Substitutions in a minibinder against a cyanobacterial DUF1795 protein

The target is a DUF1795 domain-containing protein from Cyanobacteriota.

Target sequence: MAYWSKFTYEKSTYIIDLDTISAFSSELGNKRITFWLPNSSQPIILNPQGNQEAYKQVLDYLKKTIDRNSKGSWIKINYDRKEFAIDLSRISFFACEQNGRLISFCLPDSATNIILMREGNSDDYQKILDYIKNTTGHSLL

Starting minibinder sequence: SKEEQKRYDELMDEAVDAIVKYSKSDDPKERRRWKASTKFALELMQGGPAAAVELKEEWLKEFNQ

The predicted pose of the binder on its target:
Amino acid sequence: MAYWSKFTYEKSTYIIDLDTISAFSSELGNKRITFWLPNSSQPIILNPQGNQEAYKQVLDYLKKTIDRNSKGSWIKINYDRKEFAIDLSRISFFACEQNGRLISFCLPDSATNIILMREGNSDDYQKILDYIKNTTGHSLL
Amino acid sequence: SKEEQKRYDELMDEAVDAIVKYSKSDDPKERRRWKASTKFALELMQGGPAAAVELKEEWLKEFNQ
């Protein structure tokens, strides 16, 4: 039903239902994890050394819930030199331009726009097309 | 108009070409070009054909830094 975590971050105590988070990201080459609180532009940015308690809890959640895809429709993509884990079931629209050369969508809580190119991100691009077809019965193209 | 739509389509192709060209580079200048081109594509999609000329001017300024 819910996945409540309690931790201190930047001098505040948070109690967060991690099941409400729609996306996580990390920079390639470091272990920092970023996610966004629902209906907020405020990111939580966890460093494994500086935010050990929170980092461990979120990492355990990702392994237990997201890597097993036990709820939602989670996908991992590389975008803007970061790895994103995104629950596609939280995305309200997908768009394409230039006869499918690009597809785009917006992460609901971070105001981040993801643009995938057929030519540059072909595996991730195809994962999104397959998701749309399988879930909605429509082809975006 | 048809002229505006044609210009929009050509500019979107230029933006997409640039995004693809610079998508895997670690060079700081090329990273800036990728970011500028991604921003331009998003702004084109939201502003449509009528905004295309103004958006191109801003794009080229950032792209050539």

All structures and all gains or losses in binding described here are computed, and none has been checked by experiment.

The first mutant of the binder carries Ser1Gly, Asp17Arg and Ser25Asn, and its predicted binding is improved. Asp17, in helix 1, forms a salt bridge with target Arg101, whereas the new arginine only grazes that residue. Loop positions 1 and 25 make no lasting target contact before or after. Binder Tyr8 gains packing against target Glu97, while binder Asp13 loses its hydrogen bond to target Gln98. These contacts do not readily explain the gain. The mutant becomes the template, the best design so far, on which further substitutions are made and judged.

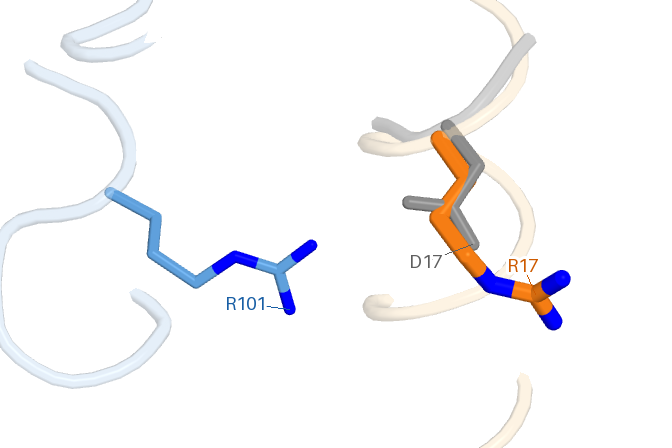
Asp17Arg beside target Arg101, with the old side chain in gray, the new one in orange and the target in blue. Only one of the repeated predictions is pictured each time, with dashes for its possible hydrogen bonds; the text counts only contacts that most of the models share.

Combining Arg17Gln with Leu42Glu is disfavored by the calculation. Glutamine, like arginine, scarcely reaches target Arg101. In helix 2, Glu42 keeps the leucine's contacts with target Asn113 and Ile115 and adds a hydrogen bond to the asparagine. An extra hydrogen bond thus does not guarantee a better design, though either substitution could be responsible for the loss. The template is kept.

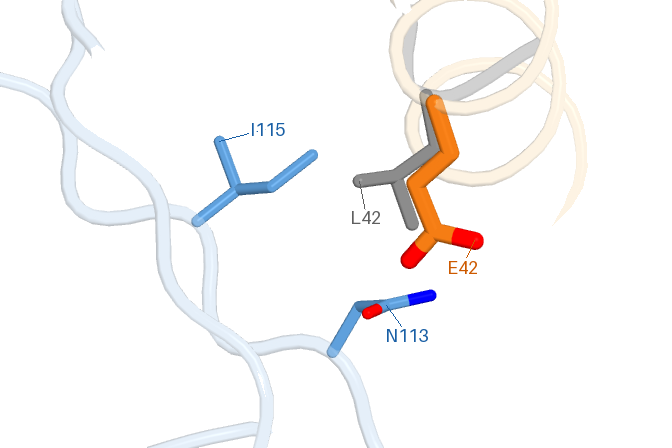
Leu42Glu with target Asn113 and Ile115.

Tyr8Met, Asp9Pro and Leu42Met together reduce predicted binding. In helix 1, Met8 loses the tyrosine's hydrogen bond and packing with target Glu97, and Pro9 loses a backbone hydrogen bond with target Gln98. Proline may also disturb the helix. Binder Met42 and Met45 gain contact with target Ser104, and binder Val16 with target Gln98, but this apparently does not compensate, and the mutant is dropped.

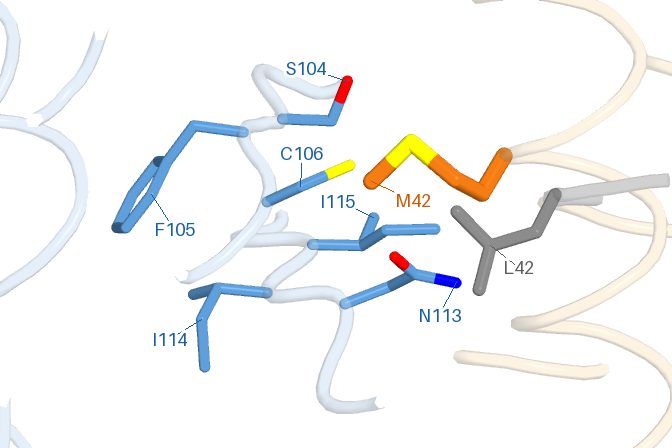
Leu42Met among target residues including Ser104, Asn113 and Ile115.

The helix 1 pair Tyr8Asn and Val16Gln is strongly disfavored by the calculation. No reliable bound structure emerges, so only the old contacts offer clues. Asparagine is probably too short to replace the tyrosine against target Glu97, and glutamine puts a longer, polar side chain where valine rests against target Arg101. Neither is retained.

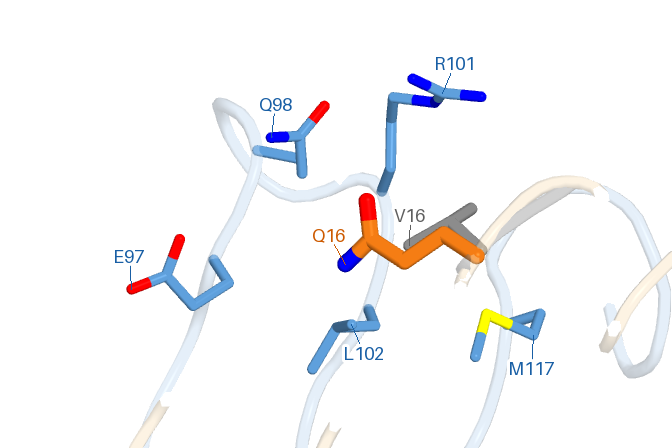
Val16Gln overlaid on the template's pose, with target Glu97, Gln98, Arg101, Leu102 and Met117.

Arg17Val, Ile19Lys and Val20Glu, all in helix 1, are expected to hurt binding greatly, and the mutant cannot be placed on the target with confidence. In the template, Arg17 makes little contact, but Ile19 and Val20 both lie against target Met117, and the valine also meets target Glu119. Bringing charged groups to a nonpolar methionine plausibly strips them of water with little in return. The template stands.

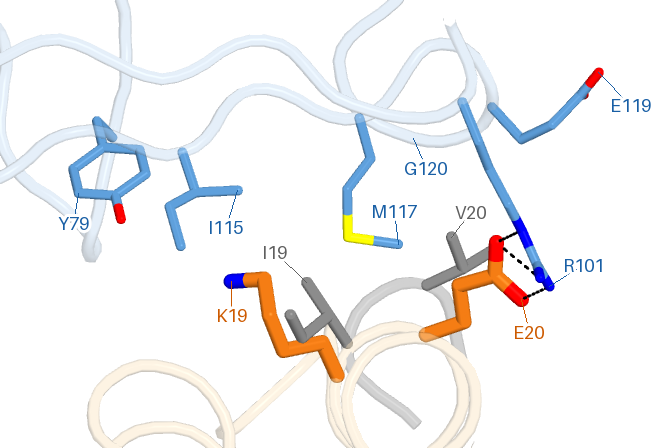
Val20Glu and Ile19Lys with target residues including Met117, Glu119 and Gly120.

Leu42Glu returns, now paired with Glu58Gln, and the calculation favors the mutant. Glu42 stays against target Asn113 but gives up the leucine's contact with target Ile115, which binder Met45 now reaches. Position 58, in helix 3, has no persistent target contact with either side chain. Since Leu42Glu also appeared in a disfavored mutant, its companion substitution seems to matter. Both changes enter the template.

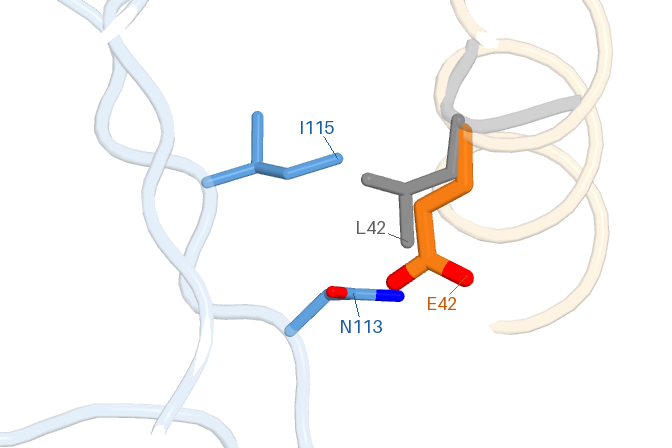
Leu42Glu next to Asn113 and Ile115 of the target.

With Lys24Glu, Arg31Trp and Met45Leu, predicted binding is sharply reduced, and the bound arrangement is uncertain. The template's loop residue Lys24 only brushes target Arg81. Its Arg31, in helix 2, lies against that arginine and holds target Asp80 through a salt bridge and a hydrogen bond to the backbone. Tryptophan cannot supply the charge, and branched leucine may fit less well than flexible Met45 against target Glu97, Leu102 and Ile115. All three are discarded.

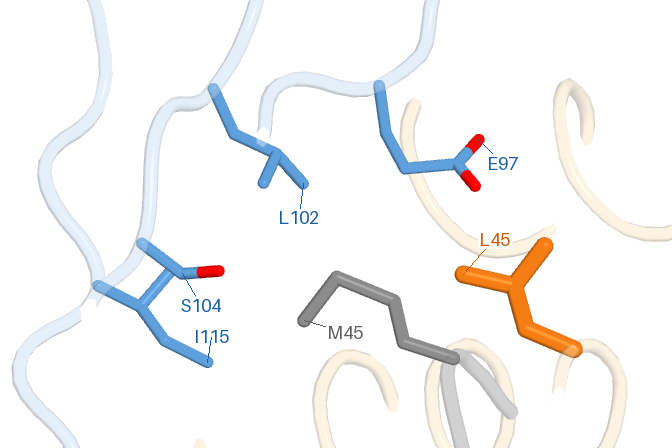
Met45Leu overlaid on the template's pose, with target Glu97, Leu102, Ser104 and Ile115.

The calculation strongly disfavors a mutant carrying Tyr8Lys, Ile19Met and Lys35Arg. Met19 preserves the packing against target Met117, and Arg35, in helix 2, preserves the salt bridge to target Asp80. Lys8, however, fails to engage target Glu97 despite its complementary charge, making the missing tyrosine a plausible cause. In addition, binder Val16 trades target Met117 for Leu102, and binder Arg31 loses its hydrogen bond to the backbone of target Asp80. The template is unchanged.

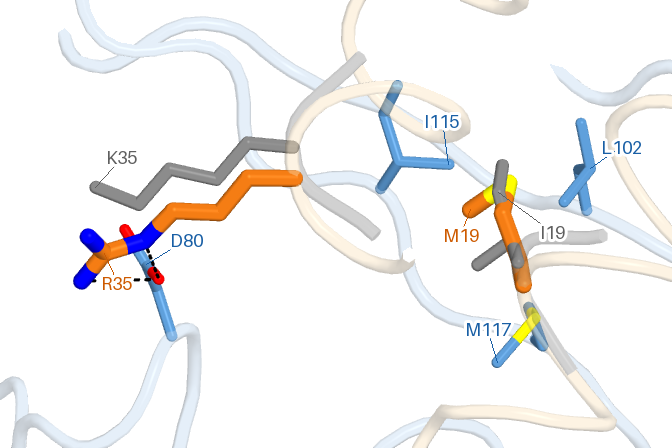
Ile19Met and Lys35Arg with target Asp80, Leu102, Ile115 and Met117.

Tyr8Phe, Ile19Met and Glu42Arg greatly reduce predicted binding and yield no dependable model of the complex. Phenylalanine keeps the ring but lacks the hydroxyl for hydrogen bonding to target Glu97. Met19 changes the shape presented to target Met117, and Arg42 adds length and reverses the charge beside target Asn113. Their effects cannot be separated, and none is kept.

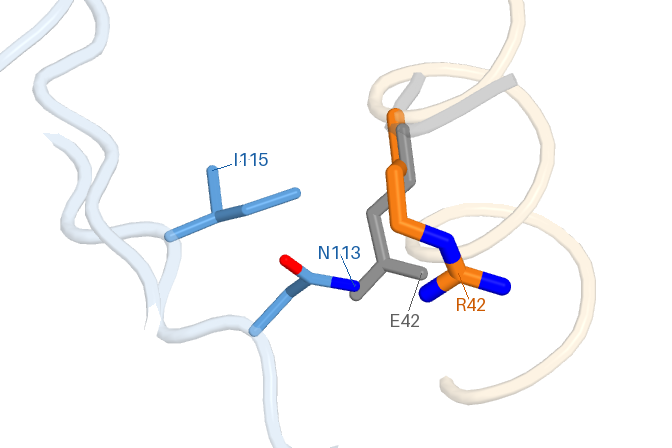
Glu42Arg with target Asn113 and Ile115.

Phe40Leu with the reversion Glu42Leu is expected to hurt binding. Leu42 regains contact with target Ile115 as binder Met45 loses it, so one nonpolar contact replaces another. Position 40, also in helix 2, has no stable contact with the target in either form. The phenylalanine might support the binder's own fold, but the interface does not settle the question. The template keeps Phe40 and Glu42.

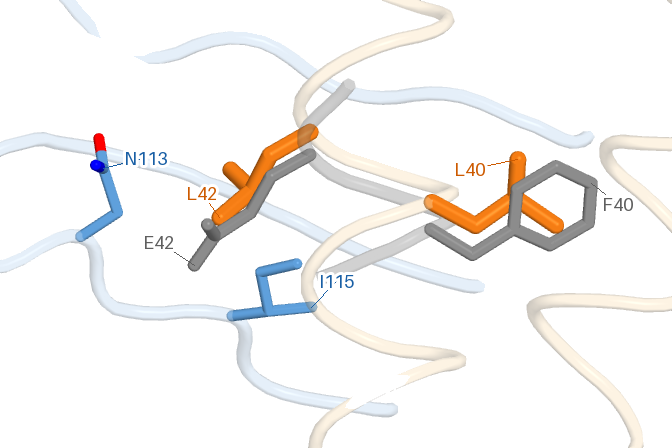
Glu42Leu and Phe40Leu, shown with target Asn113 and Ile115.

Two substitutions in helix 2, Thr38Ser and Met45Ser, are heavily disfavored by the calculation, which finds no convincing placement for the binder. Thr38 only skims target Tyr79 and Ile115, whereas Met45 spans target Glu97, Leu102 and Ile115. A small, polar serine at position 45 would probably leave that largely nonpolar patch uncovered. The mutant is set aside.

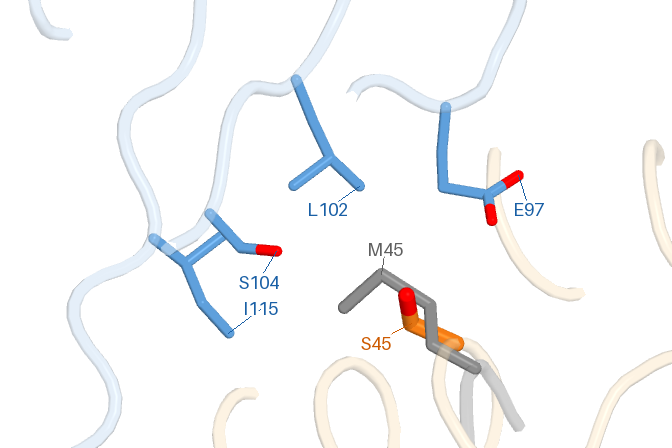
Met45Ser with target Glu97, Leu102, Ser104 and Ile115.

Tyr8Ser, Val20Lys and Lys35Tyr are expected to hurt binding severely. The modelled complex is unreliable, but the template shows what is at stake: Tyr8 hydrogen bonds to target Glu97, Val20 rests on target Met117 and Glu119, and Lys35 pairs with target Asp80. The substitutions shorten the first, put a charge on the second and neutralize the third, so several parts of the interface may suffer at once. None carries forward.

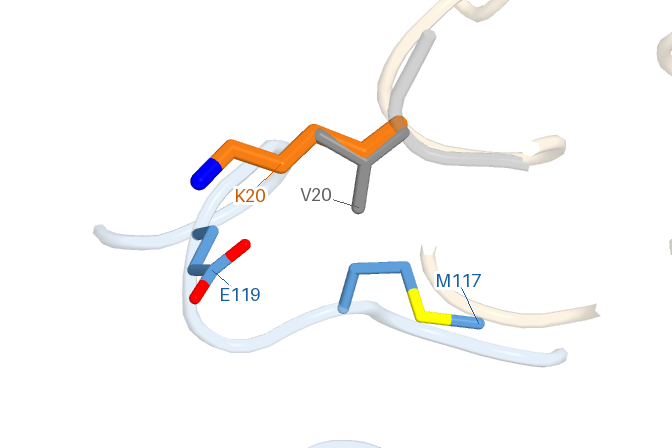
Val20Lys overlaid on the template's pose, with target Met117 and Glu119.

For Arg17Thr with Ala41Val, predicted binding is reduced. Threonine removes a positive charge close to target Arg101, and Val41, in helix 2, makes a new contact with target Ile115, both of which look helpful in isolation. Yet binder Met45 shifts from target Ile115 to Ser104, and binder Asp9 loses its backbone hydrogen bond with target Gln98. The added bulk may displace existing contacts, and the template stays as it is.

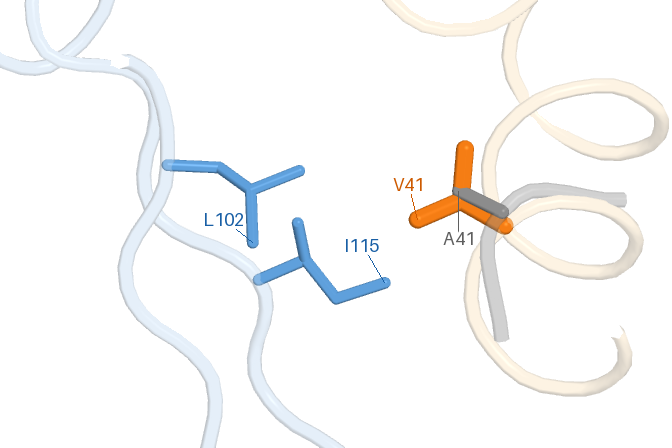
Ala41Val with target Leu102 and Ile115.

The helix 1 substitutions Asp9Val, Val16Ala and Arg17Trp are strongly disfavored by the calculation. Val9 retains the backbone hydrogen bond with target Gln98, and Trp17 hardly meets target Arg101. Ala16 still touches that arginine but falls short of target Met117, which valine reaches in the present template. Lost packing and a large ring with little to cover may both contribute. The mutant is rejected.

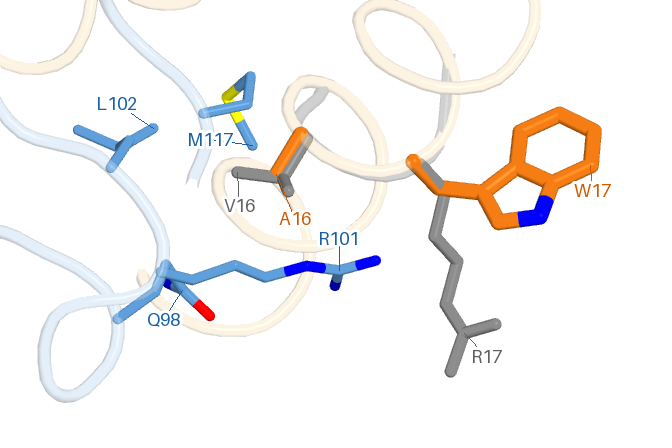
Val16Ala and Arg17Trp with target Gln98, Arg101, Leu102 and Met117.

With Asp9Gln, Met12Tyr and Lys35His, predicted binding is again greatly reduced, and no trustworthy pose is found. In the template, Asp9 has its backbone hydrogen bond with target Gln98, and Met12, a turn along helix 1, fits against target Glu97 and Gln98. A rigid tyrosine may crowd that loop, while histidine, mostly neutral, is unlikely to maintain the lysine's salt bridge to target Asp80. The template is retained.

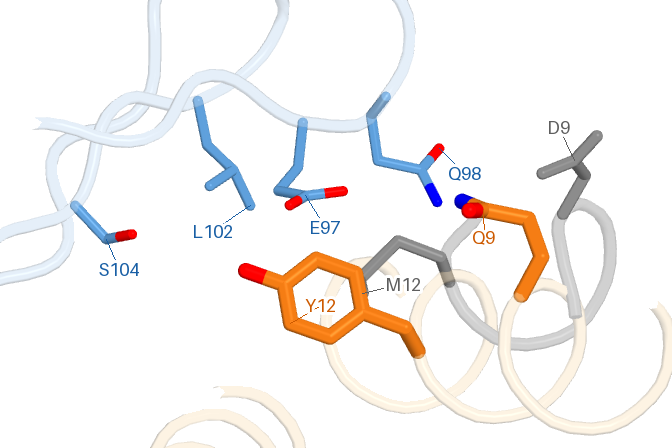
Met12Tyr and Asp9Gln with target Glu97, Gln98, Leu102 and Ser104.

Glu42Asn with Met45Tyr is expected to hurt a great deal and is not adopted. The binder's position on the target is left unresolved. Asparagine shortens the side chain facing target Asn113, and tyrosine may be too bulky for the methionine's place against target Glu97, Leu102 and Ile115. Leucine, serine and tyrosine at position 45 all occur in strongly disfavored mutants, suggesting a need for a long, flexible, nonpolar side chain, although none is tested alone.

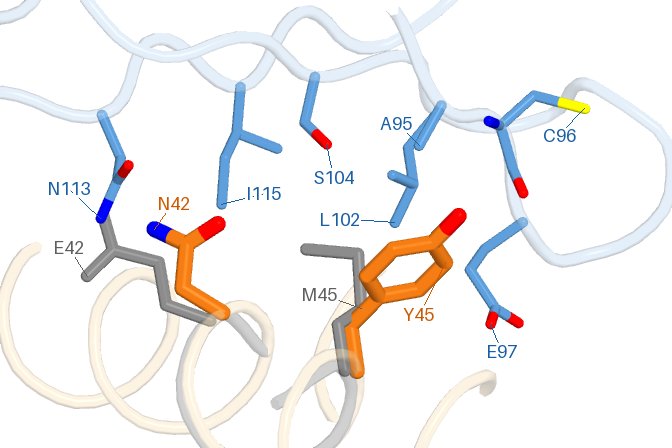
Met45Tyr and Glu42Asn overlaid on the template's pose, with target residues including Glu97, Leu102, Asn113 and Ile115.

Ile19Ala, together with the reversions Asn25Ser and Glu42Leu, improves predicted binding. Leu42 again covers target Ile115 as well as Asn113. Ala19 nearly loses touch with target Met117, and Ser25 gives up the hydrogen bonds that Asn25 makes to target Arg81 in this template. Binder Asp9 leaves target Gln98 for a hydrogen bond to target Asn99 and a salt bridge to target Arg101, despite nearing the like charge of target Glu97. Binder Met12 and Val16 lose their packing on target Gln98 and Arg101, respectively. The smaller alanine may let helix 1 settle differently, but no single substitution can be credited. All three are kept.

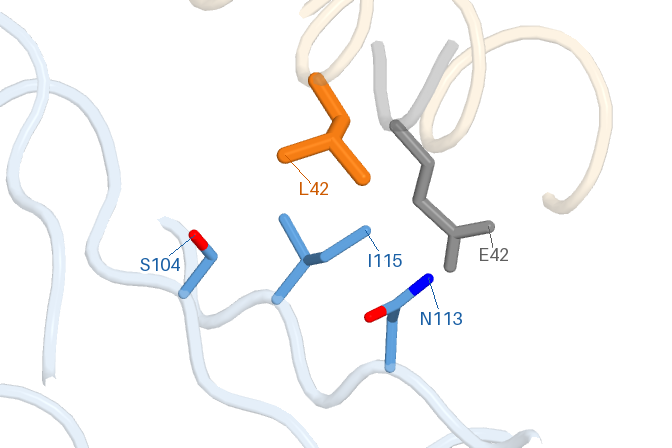
Glu42Leu with target Ser104, Asn113 and Ile115.

This mutant is the best design overall, with a confidently modelled interface and predicted binding much improved over the start. Its net substitutions are Ser1Gly, Asp17Arg, Ile19Ala and Glu58Gln.

Final sequence: GKEEQKRYDELMDEAVRAAVKYSKSDDPKERRRWKASTKFALELMQGGPAAAVELKEQWLKEFNQ

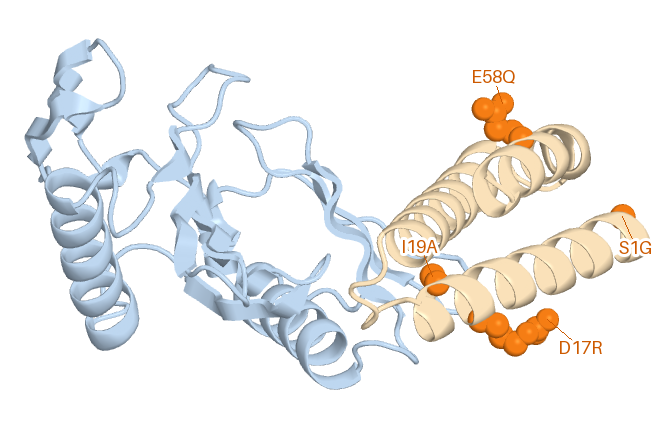
The whole final complex, with the target in pale blue, the binder in pale orange and side chains that differ from the start as orange spheres.

The predictions favor a binder that covers the target's strands with nonpolar side chains: Val16 on target Met117, the ring of Trp34 on target Tyr79, Leu42 on target Asn113 and Ile115, and flexible Met45 on target Leu102 and nearby Glu97. Binder Thr38 adds packing on target Ile115, while binder Met12 and Val20 rest on the adjoining target loops. Position 42 accepts glutamate in one favored mutant, and position 19 can be as small as alanine.

At the target's loops, the favored design offers polar partners. Binder Tyr8 hydrogen bonds to target Glu97, binder Asp9 and Asp13 pair with target Arg101, binder Asp26 with target Arg81, and binder Arg31 and Lys35 with target Asp80. Because substitutions always come in groups here, the cautions for the binder are inferences: the calculations disfavor mutants that replace Tyr8, Val16, Arg17 or Met45, put charges at positions 19 and 20, bring proline into helix 1, or alter the basic residues facing target Asp80.